A binder for this site on a cyanobacterial transposase IS200-like domain has to satisfy mixed chemistry. Leucines and aromatic rings sit among glutamates, asparagines and loop backbone, so covering the greasy parts risks burying polar groups without a partner. The structures and binding effects here all come from computation and may be mistaken.

Target: MQKPKLKIFQRRLPHWELDGAVYFITFNTWEKLELSLEAREIVFNSCLFFDKNRYRIFVLVVMTNHVHLLIQPLLKSENEFWSLSNIMKSIKGYSAKQIPKVMKHLGTVWQDERYDRIIRNDEEFQQYWEYLRQNPVKAGLSSSPENYPFFWQLPE

Starting nanobody: QVQLQESGGGLVQAGGSLRLSCKASGITSGFNNPTWYRQAPGKERELVALININGRGVTVDSVKGRFTISRDNVQNTVYLEMNNLKPEDTAVYYCNAFSSVRRGFYWGQGTQVTVSS

In silico complex, binder last:
């Protein structure tokens, strides 16, 4: 399995009693399926569906064949955070049901694997935030991050 | 609660123009990409245009250059300006928005656009 190891910062951050670890996540379409405009909107909304309930999103960008998230699981119960696996299952599951309909696509939408990385400090957090922000510009999908409709960041 | 109401539809000759409006009432914070869809009789609904929170609109290729989406955040209204209308644009037009704050999809009731040849 090529999946990156999942690491949790909770032991090194003073917010671990109220907040979970922060992750940078990438997940990809199967065989580089190119998501239509409507498909990207569906994915975008599926990512935001449980925001501030099961997880907090800091940055989200939906590219044509992959998604990047800067995301923090929230408490499910007193001593248990929502698992990253269940969060990703929810996000992928809804879009996997809808995208075949809107794209007339037969077959698998998402790869099973994802890339996960634990964010370790403020500097790394800002680096990944800017990386996600610039992704659509570097890919030629938009002239600025603010003009790309499938880019979202937590308001100040 | 959040309600979306479309208006501005009607009967128009080919080559004509219409401006659709989608007025939102209730709490609209957390709406990201207000969207226009359309559905012709016997066909699946299709996305036509969306506009992001910063006022940047995008349209599907079939209406590019003819339709323009815009928004007025003070009036909580999204517009679809349709020019050079063709008979194939005949459909019920719906506005749609997703609210992450309320975790809900909101659809208007639709407005009929009929383009005669």
């Amino acid at each position: 399995m090529q999946k990156p190891k999942l690491k949790i910062f909770q032991r090194r951050l003073p917010h671990w009693e109220l907040d979970g670890a922060v992750y940078f996540i990438t997940f990809n379409t199967w065989e580089k399926l190119e998501l239509s405009l409507e498909a990207r909107e569906i994915v975008f909304n599926s990512c935001l569906f449980f925001d501030k309930n099961r997880y907090r999103i800091f940055v989200l960008v939906v590219m044509t064949n992959h998604v990047h998230l800067l995301i923090q699981p929230l408490l499910k119960s007193e001593n248990e955070f929502w698992s990253l696996s269940n969060i990703m299952k929810s996000i992928k599951g809804y879009s996997a049901k809808q995208i075949p309909k809107v794209m007339k696509h037969l077959g698998t939408v998402w790869q099973d694997e994802r890339y996960d990385r634990i964010i370790r400090n403020d500097e790394e957090f800002q680096q990944y935030w800017e990386y996600l922000r610039q992704n659509p510009v570097k890919a030629g999908l938009s002239s600025s991050p603010e003009n790309y409709p499938f880019f979202w960041q937590l308001p100040e | 609660q959040v309600q979306l109401q479309e208006s501005g539809g009607g009967l128009v000759q080919a080559g004509g123009s219409l401006r659709l409006s989608c007025k939102a009432s209730g709490i609209t914070s957390g709406f990201n990409n207000p969207t226009w869809y359309r559905q012709a009789p016997g066909k699946e609904r299709e996305l036509v245009a969306l506009i992001n929170i910063n006022g940047r609109g995008v349209t599907v290729d079939s209406v590019k250059g003819r339709f323009t989406i815009s928004r007025d955040n003070v009036q909580n209204t999204v517009y679809l300006e349709m020019n050079n209308l063709k008979p194939e644009d005949t459909a019920v037009y719906y506005c749609n928005a997703f609210s992450s704050v309320r975790r809900g999809f909101y659809w208007g009731q639709g407005t009929q656009v009929t383009v005669s040849s």

Numbering is sequential along each chain, not an antibody scheme. Every edit is on the binder, and each candidate is compared with the parent, the best design so far.

The first candidate combines N to R at position 32, N to A at 33, N to S at 52 and S to T at 100. In CDR1, N32 rests on target F44 and N33 hydrogen-bonds to target E41 and the P149 backbone. Binder N52 bonds to the target's E146 backbone, and binder S100 meets target L48. The result is a large predicted loss. No reliable pose emerges, perhaps because several polar anchors change together.

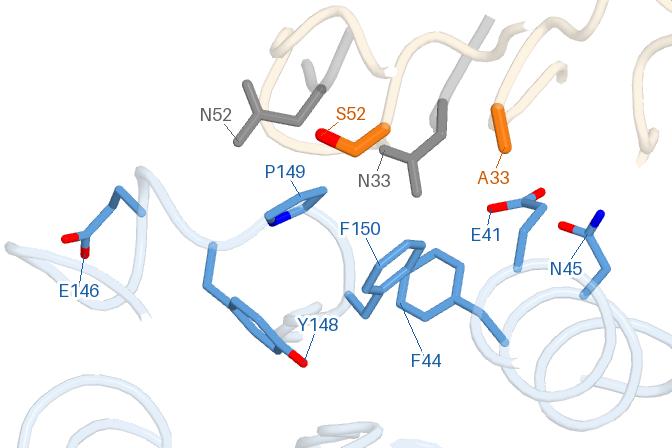
N to A at 33 and N to S at 52 near target E41, E146 and P149, with old side chains gray, new ones orange and target residues blue. Throughout, dashed lines are the polar contacts of just the one model drawn; only those that persist from model to model count as bonds in the text.

Next come I to Y at position 53 in CDR2 and G to A at 104 in CDR3, where neither old residue holds a steady contact. The predicted loss is large. The binder finds no dependable placement, and the contacts don't explain why.

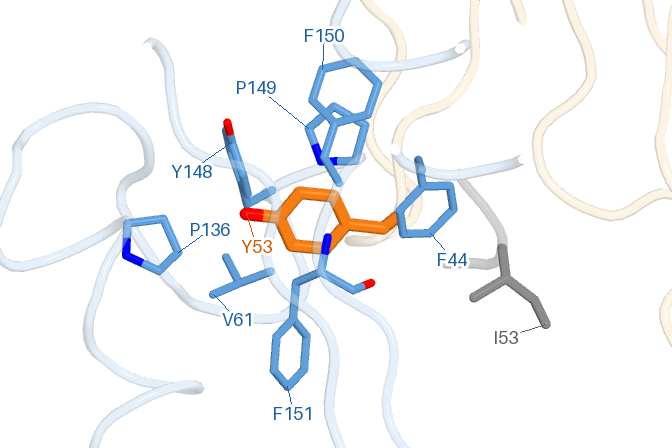
I to Y at 53, overlaid on the parent's pose near target F44, P149 and F151.

Another candidate takes I to Y at position 53, N to A at 54 and G to A at 57. Of these CDR2 residues, only N54 engages the target, bonding to its E146 backbone. A large predicted loss follows. The pose is unresolved, so the missing hydrogen bond is only a suspect.

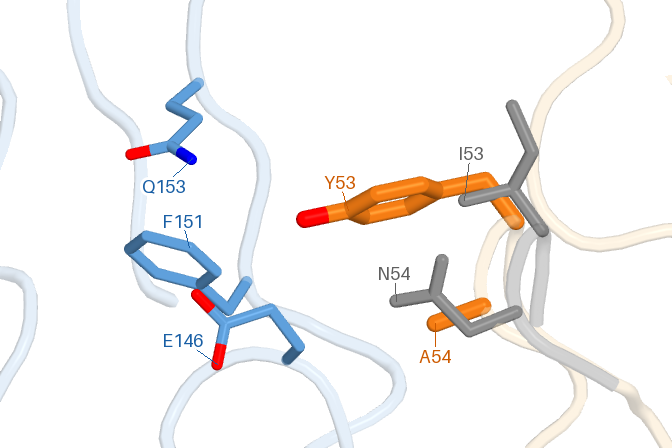
I to Y at 53 and N to A at 54, with target E146, F151 and Q153.

Now try N to K at position 33, N to H at 52 and R to D at 103. The asparagines bond to target E41 and loop backbone, while R103 in CDR3 lies against target F49, F50 and N53. This brings a large predicted loss. No convincing complex forms; plausibly the bonding geometry suffers, and aspartate is too short to cover the rings.

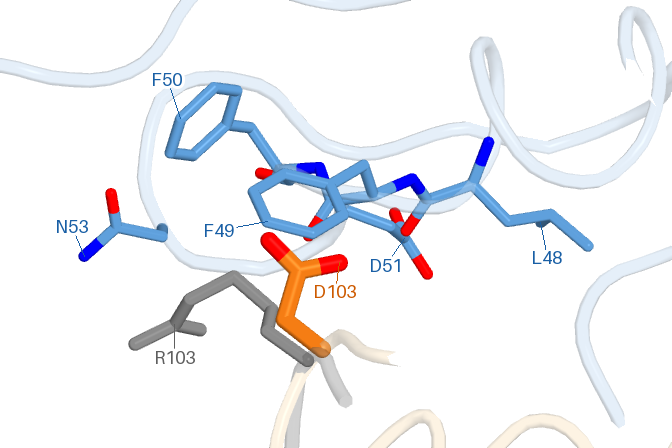
R to D at 103, overlaid on the parent's pose beside target F49, F50 and N53.

The next edits are N to D at position 32, P to T at 34 and R to G at 56. N32 touches target F44, binder P34 has no steady partner, and binder R56 leans on target N147. The candidate earns a predicted gain and becomes the parent. Binder D32 now meets target L48, T34 stays out of contact, and G56 only grazes target N147 and P149. Removing the bulky arginine may let CDR2 settle, though no edit is isolated.

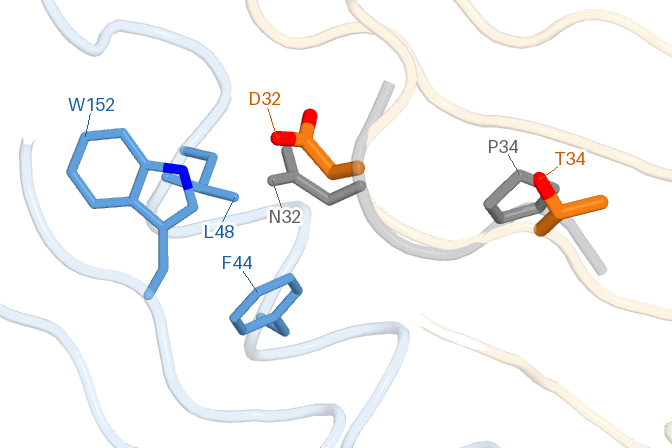
N to D at 32 and P to T at 34, with target F44, L48 and W152.

On that parent come D to E at position 32, I to Y at 53, N to A at 54 and F to S at 105. D32 touches target L48, I53 has no steady contact, N54 bonds to the target's E146 backbone, and F105 rests on target N45. Together they give a predicted gain, and all are kept.

Binder E32 stays on target L48, while A54 and S105 make little or no contact. Binder Y53 packs against target W152 and bonds to the Q153 backbone, a natural job for a ring with a hydroxyl. Binder N33 switches to target N45, and binder T35 and Y37 take over bonding to target E41. The edits at 53 and 54 appeared in earlier losses, so their value seems to depend on the surrounding sequence.

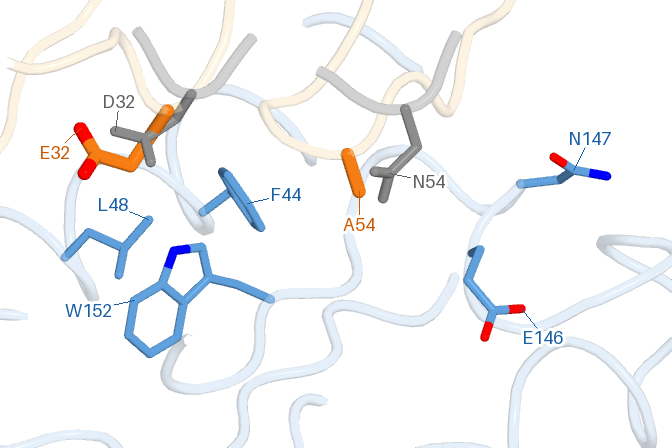
D to E at 32 and N to A at 54, with target L48, E146 and W152.

Consider N to I at position 52, Y to I at 53 and G to S at 56. N52 now bonds to the backbone of target Y148, P149 and F151, Y53 holds target W152, and G56 skims the target loop. The outcome is a large predicted loss. Binder I52 touches target F44 and P149, I53 disengages, and S56 meets target N147. Isoleucine's side chain cannot hydrogen-bond, which likely leaves that backbone unsatisfied.

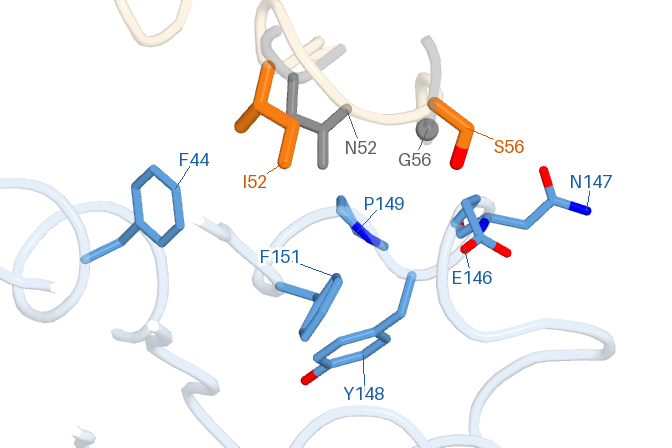
N to I at 52 and G to S at 56, with target N147, Y148, P149 and F151.

The following candidate has E to L at position 32, N to I at 52, T to W at 59 and F to N at 98. E32 touches target L48, N52 grips the loop backbone, T59 brushes target L37, and F98 covers target N45, L48 and F49. It shows a large predicted loss. No pose is trustworthy, possibly because a polar anchor turns greasy while a greasy one turns polar.

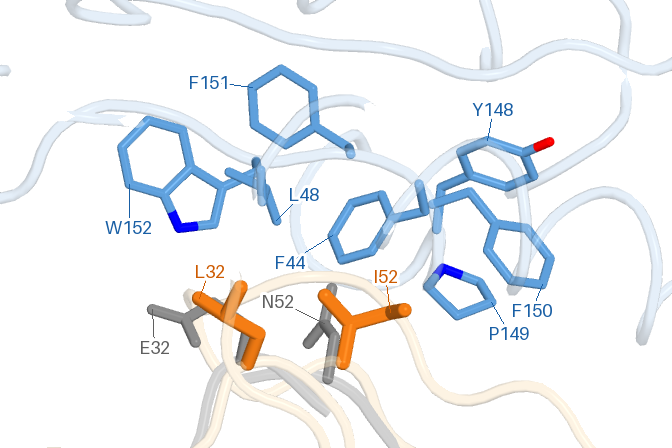
N to I at 52 and E to L at 32, overlaid on the parent's pose near target L48, P149 and F151.

Then come N to E at position 33, G to N at 56 and G to K at 104. N33 bonds to target N45, and the glycines lightly touch the target's N147 loop and F49, respectively. Here too the predicted loss is large. Docking is uncertain, but repulsion between binder E33 and target E41 could contribute.

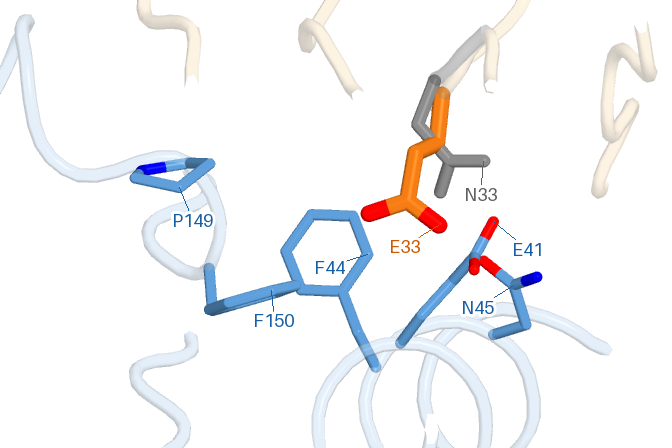
N to E at 33, overlaid on the parent's pose near target E41, F44 and N45.

Take G to F at position 57, which grazes target N147, with F to I at 98, which spans target N45, L48 and F49. The pair produces a large predicted loss. Binder F57 adds little, I98 reaches only target N45, and binder S100 leaves target L48. A branched aliphatic side chain probably cannot cover what the ring did.

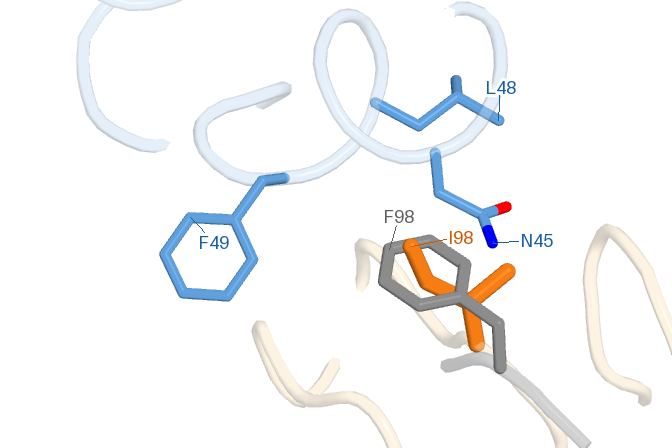
F to I at 98, with target N45, L48 and F49.

Another set is E to D at position 32, L to F at 50, Y to R at 53 and R to L at 103. These respectively contact target L48; E41, P149 and F150; W152 and Q153; and F49 and F50. The net effect is a predicted loss. Binder F50 adds target F44, but D32 hardly reaches the target, R53 disengages and L103 keeps only target F49. The lost packing probably outweighs the addition.

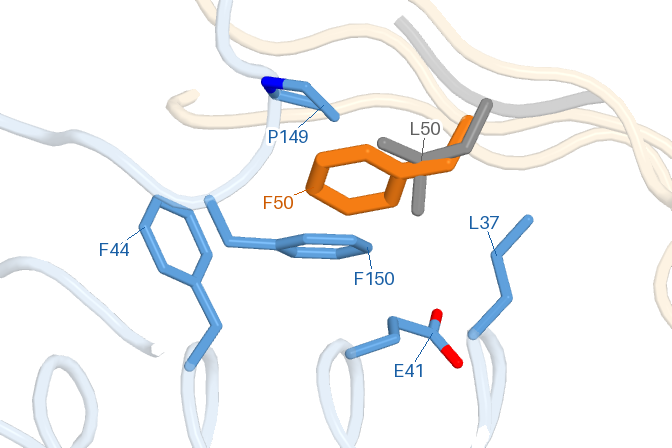
L to F at 50, with target E41, F44, P149 and F150.

Next are L to Q at position 50, V to F at 58 and S to Y at 100. L50 and V58 both pack on target P149, and S100 on target L48. A large predicted loss results. The binder relocates, with Q50 and F58 out of contact and Y100 against target D122, F125 and Q126. The original fit apparently cannot absorb this mix of polarity and bulk.

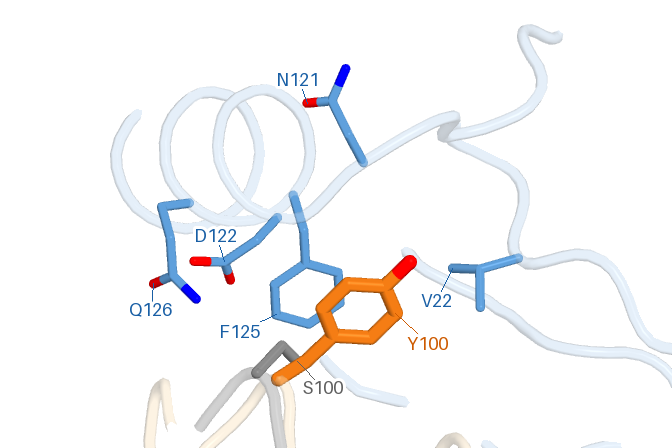
S to Y at 100, with the parent overlaid on the new pose near target D122, F125 and Q126.

A further candidate pairs L to D at position 50, which lies on target E41, P149 and F150, with G to S at 56, which skims target N147. It suffers a large predicted loss. No credible pose remains; burying a carboxylate beside target E41 is a likely cost.

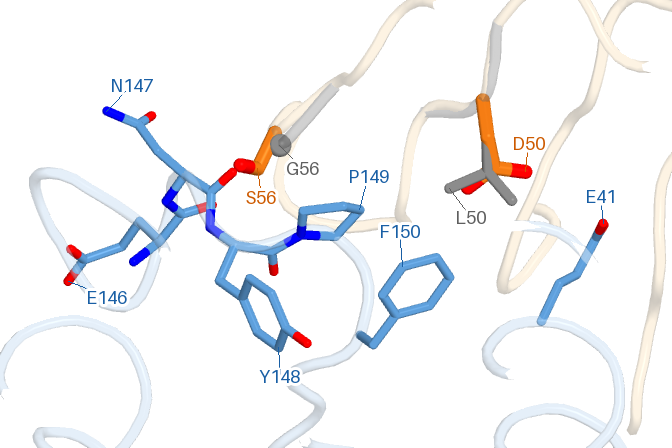
L to D at 50 and G to S at 56, overlaid on the parent's pose near target E41, N147 and F150.

In CDR3, S to D at position 100 and R to N at 103 alter the residues on target L48 and on target F49 and F50. The prediction is a large loss. Binder D100 forms a salt bridge with target K52 but sits near the like-charged D51. Binder N103 bonds to the target's F49 backbone without covering the rings. The new polar contacts seem poor compensation.

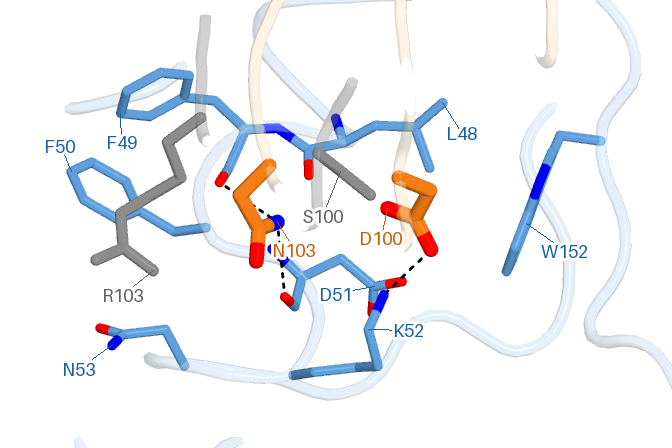
S to D at 100 and R to N at 103, with target F49, F50, D51 and K52.

Now take T to I at position 35, which bonds to target E41, and R to Y at 103, which lies on target F49 and F50. This comes out as a predicted loss. Binder I35 still touches target E41, but neither it nor binder Y37 bonds there. Binder Y103 keeps target F49 and bonds to the D51 backbone, yet misses target F50. Either disruption could be responsible.

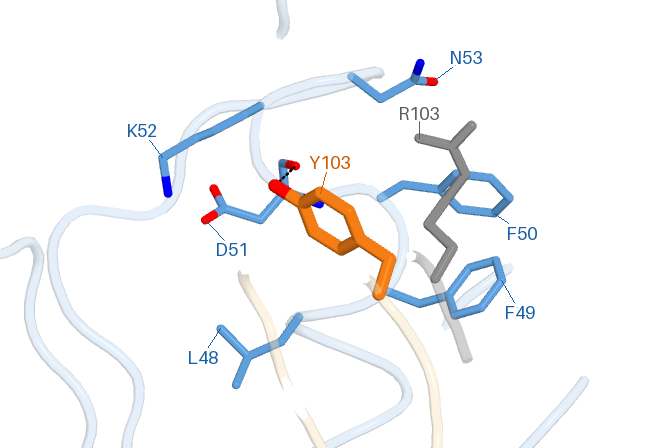
R to Y at 103, with target F49, F50 and D51.

Then there are N to M at position 33, which bonds to target N45, and G to A at 57, which grazes target N147. They yield a predicted gain, and both are retained. Binder M33 packs on target F44 and F150, while A57 makes a backbone-to-backbone hydrogen bond with target N147. Flexible, nonpolar methionine plausibly suits those rings now that binder T35 and Y37 look after target E41, although the two edits share the credit.

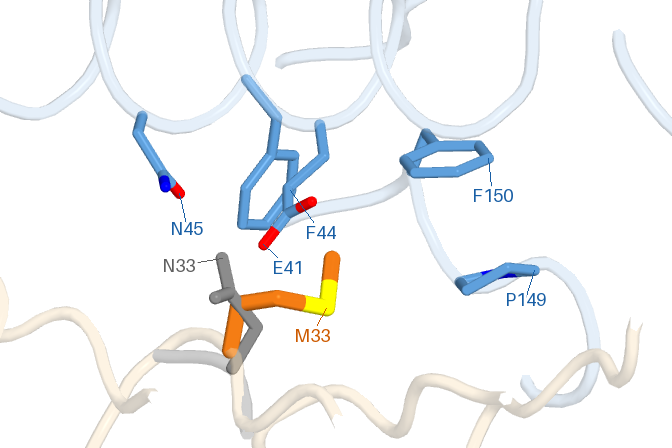
N to M at 33, with target E41, F44, N45 and F150.

That candidate is the best overall, with a confidently modelled interface and a large predicted gain over the start. It differs at positions 32, 33, 34, 53, 54, 56, 57 and 105.

Final design: QVQLQESGGGLVQAGGSLRLSCKASGITSGFEMTTWYRQAPGKERELVALINYAGGAVTVDSVKGRFTISRDNVQNTVYLEMNNLKPEDTAVYYCNAFSSVRRGSYWGQGTQVTVSS

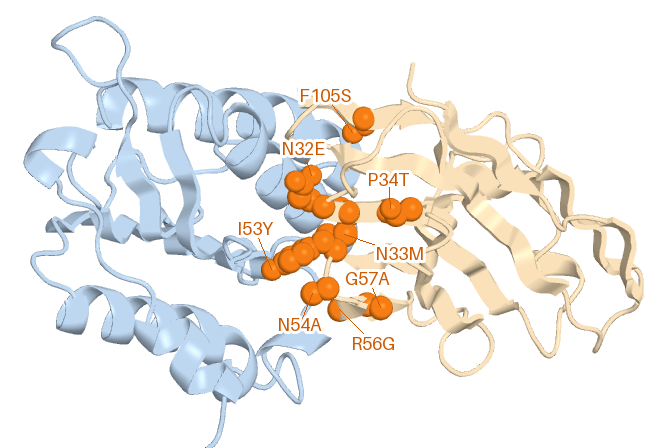
The final complex, target pale blue and binder pale orange, with side chains that differ from the start as orange spheres.

The predictions favor matching this surface patch by patch, with the caveat that edits were always tested in groups. For nonpolar packing, they favor binder M33 on target F44 and F150, binder L50 and V58 around target P149, and an aromatic at 98 across target L48 and F49. The long arginine at 103 covers target F49 and F50, and tyrosine at 53 meets target W152.

For polar contacts, they favor hydroxyls at binder 35 and 37 for target E41, and asparagine at 52 for the target's loop backbone. Framework E44 also pairs with target K104. Small residues fit at binder 56, 57 and 100. The edits to avoid, on these predictions, are acids at 33, 50 or 100, polar replacements for binder L50 or F98, and any that give up the hydrogen bonds of binder N52 or the reach of binder R103.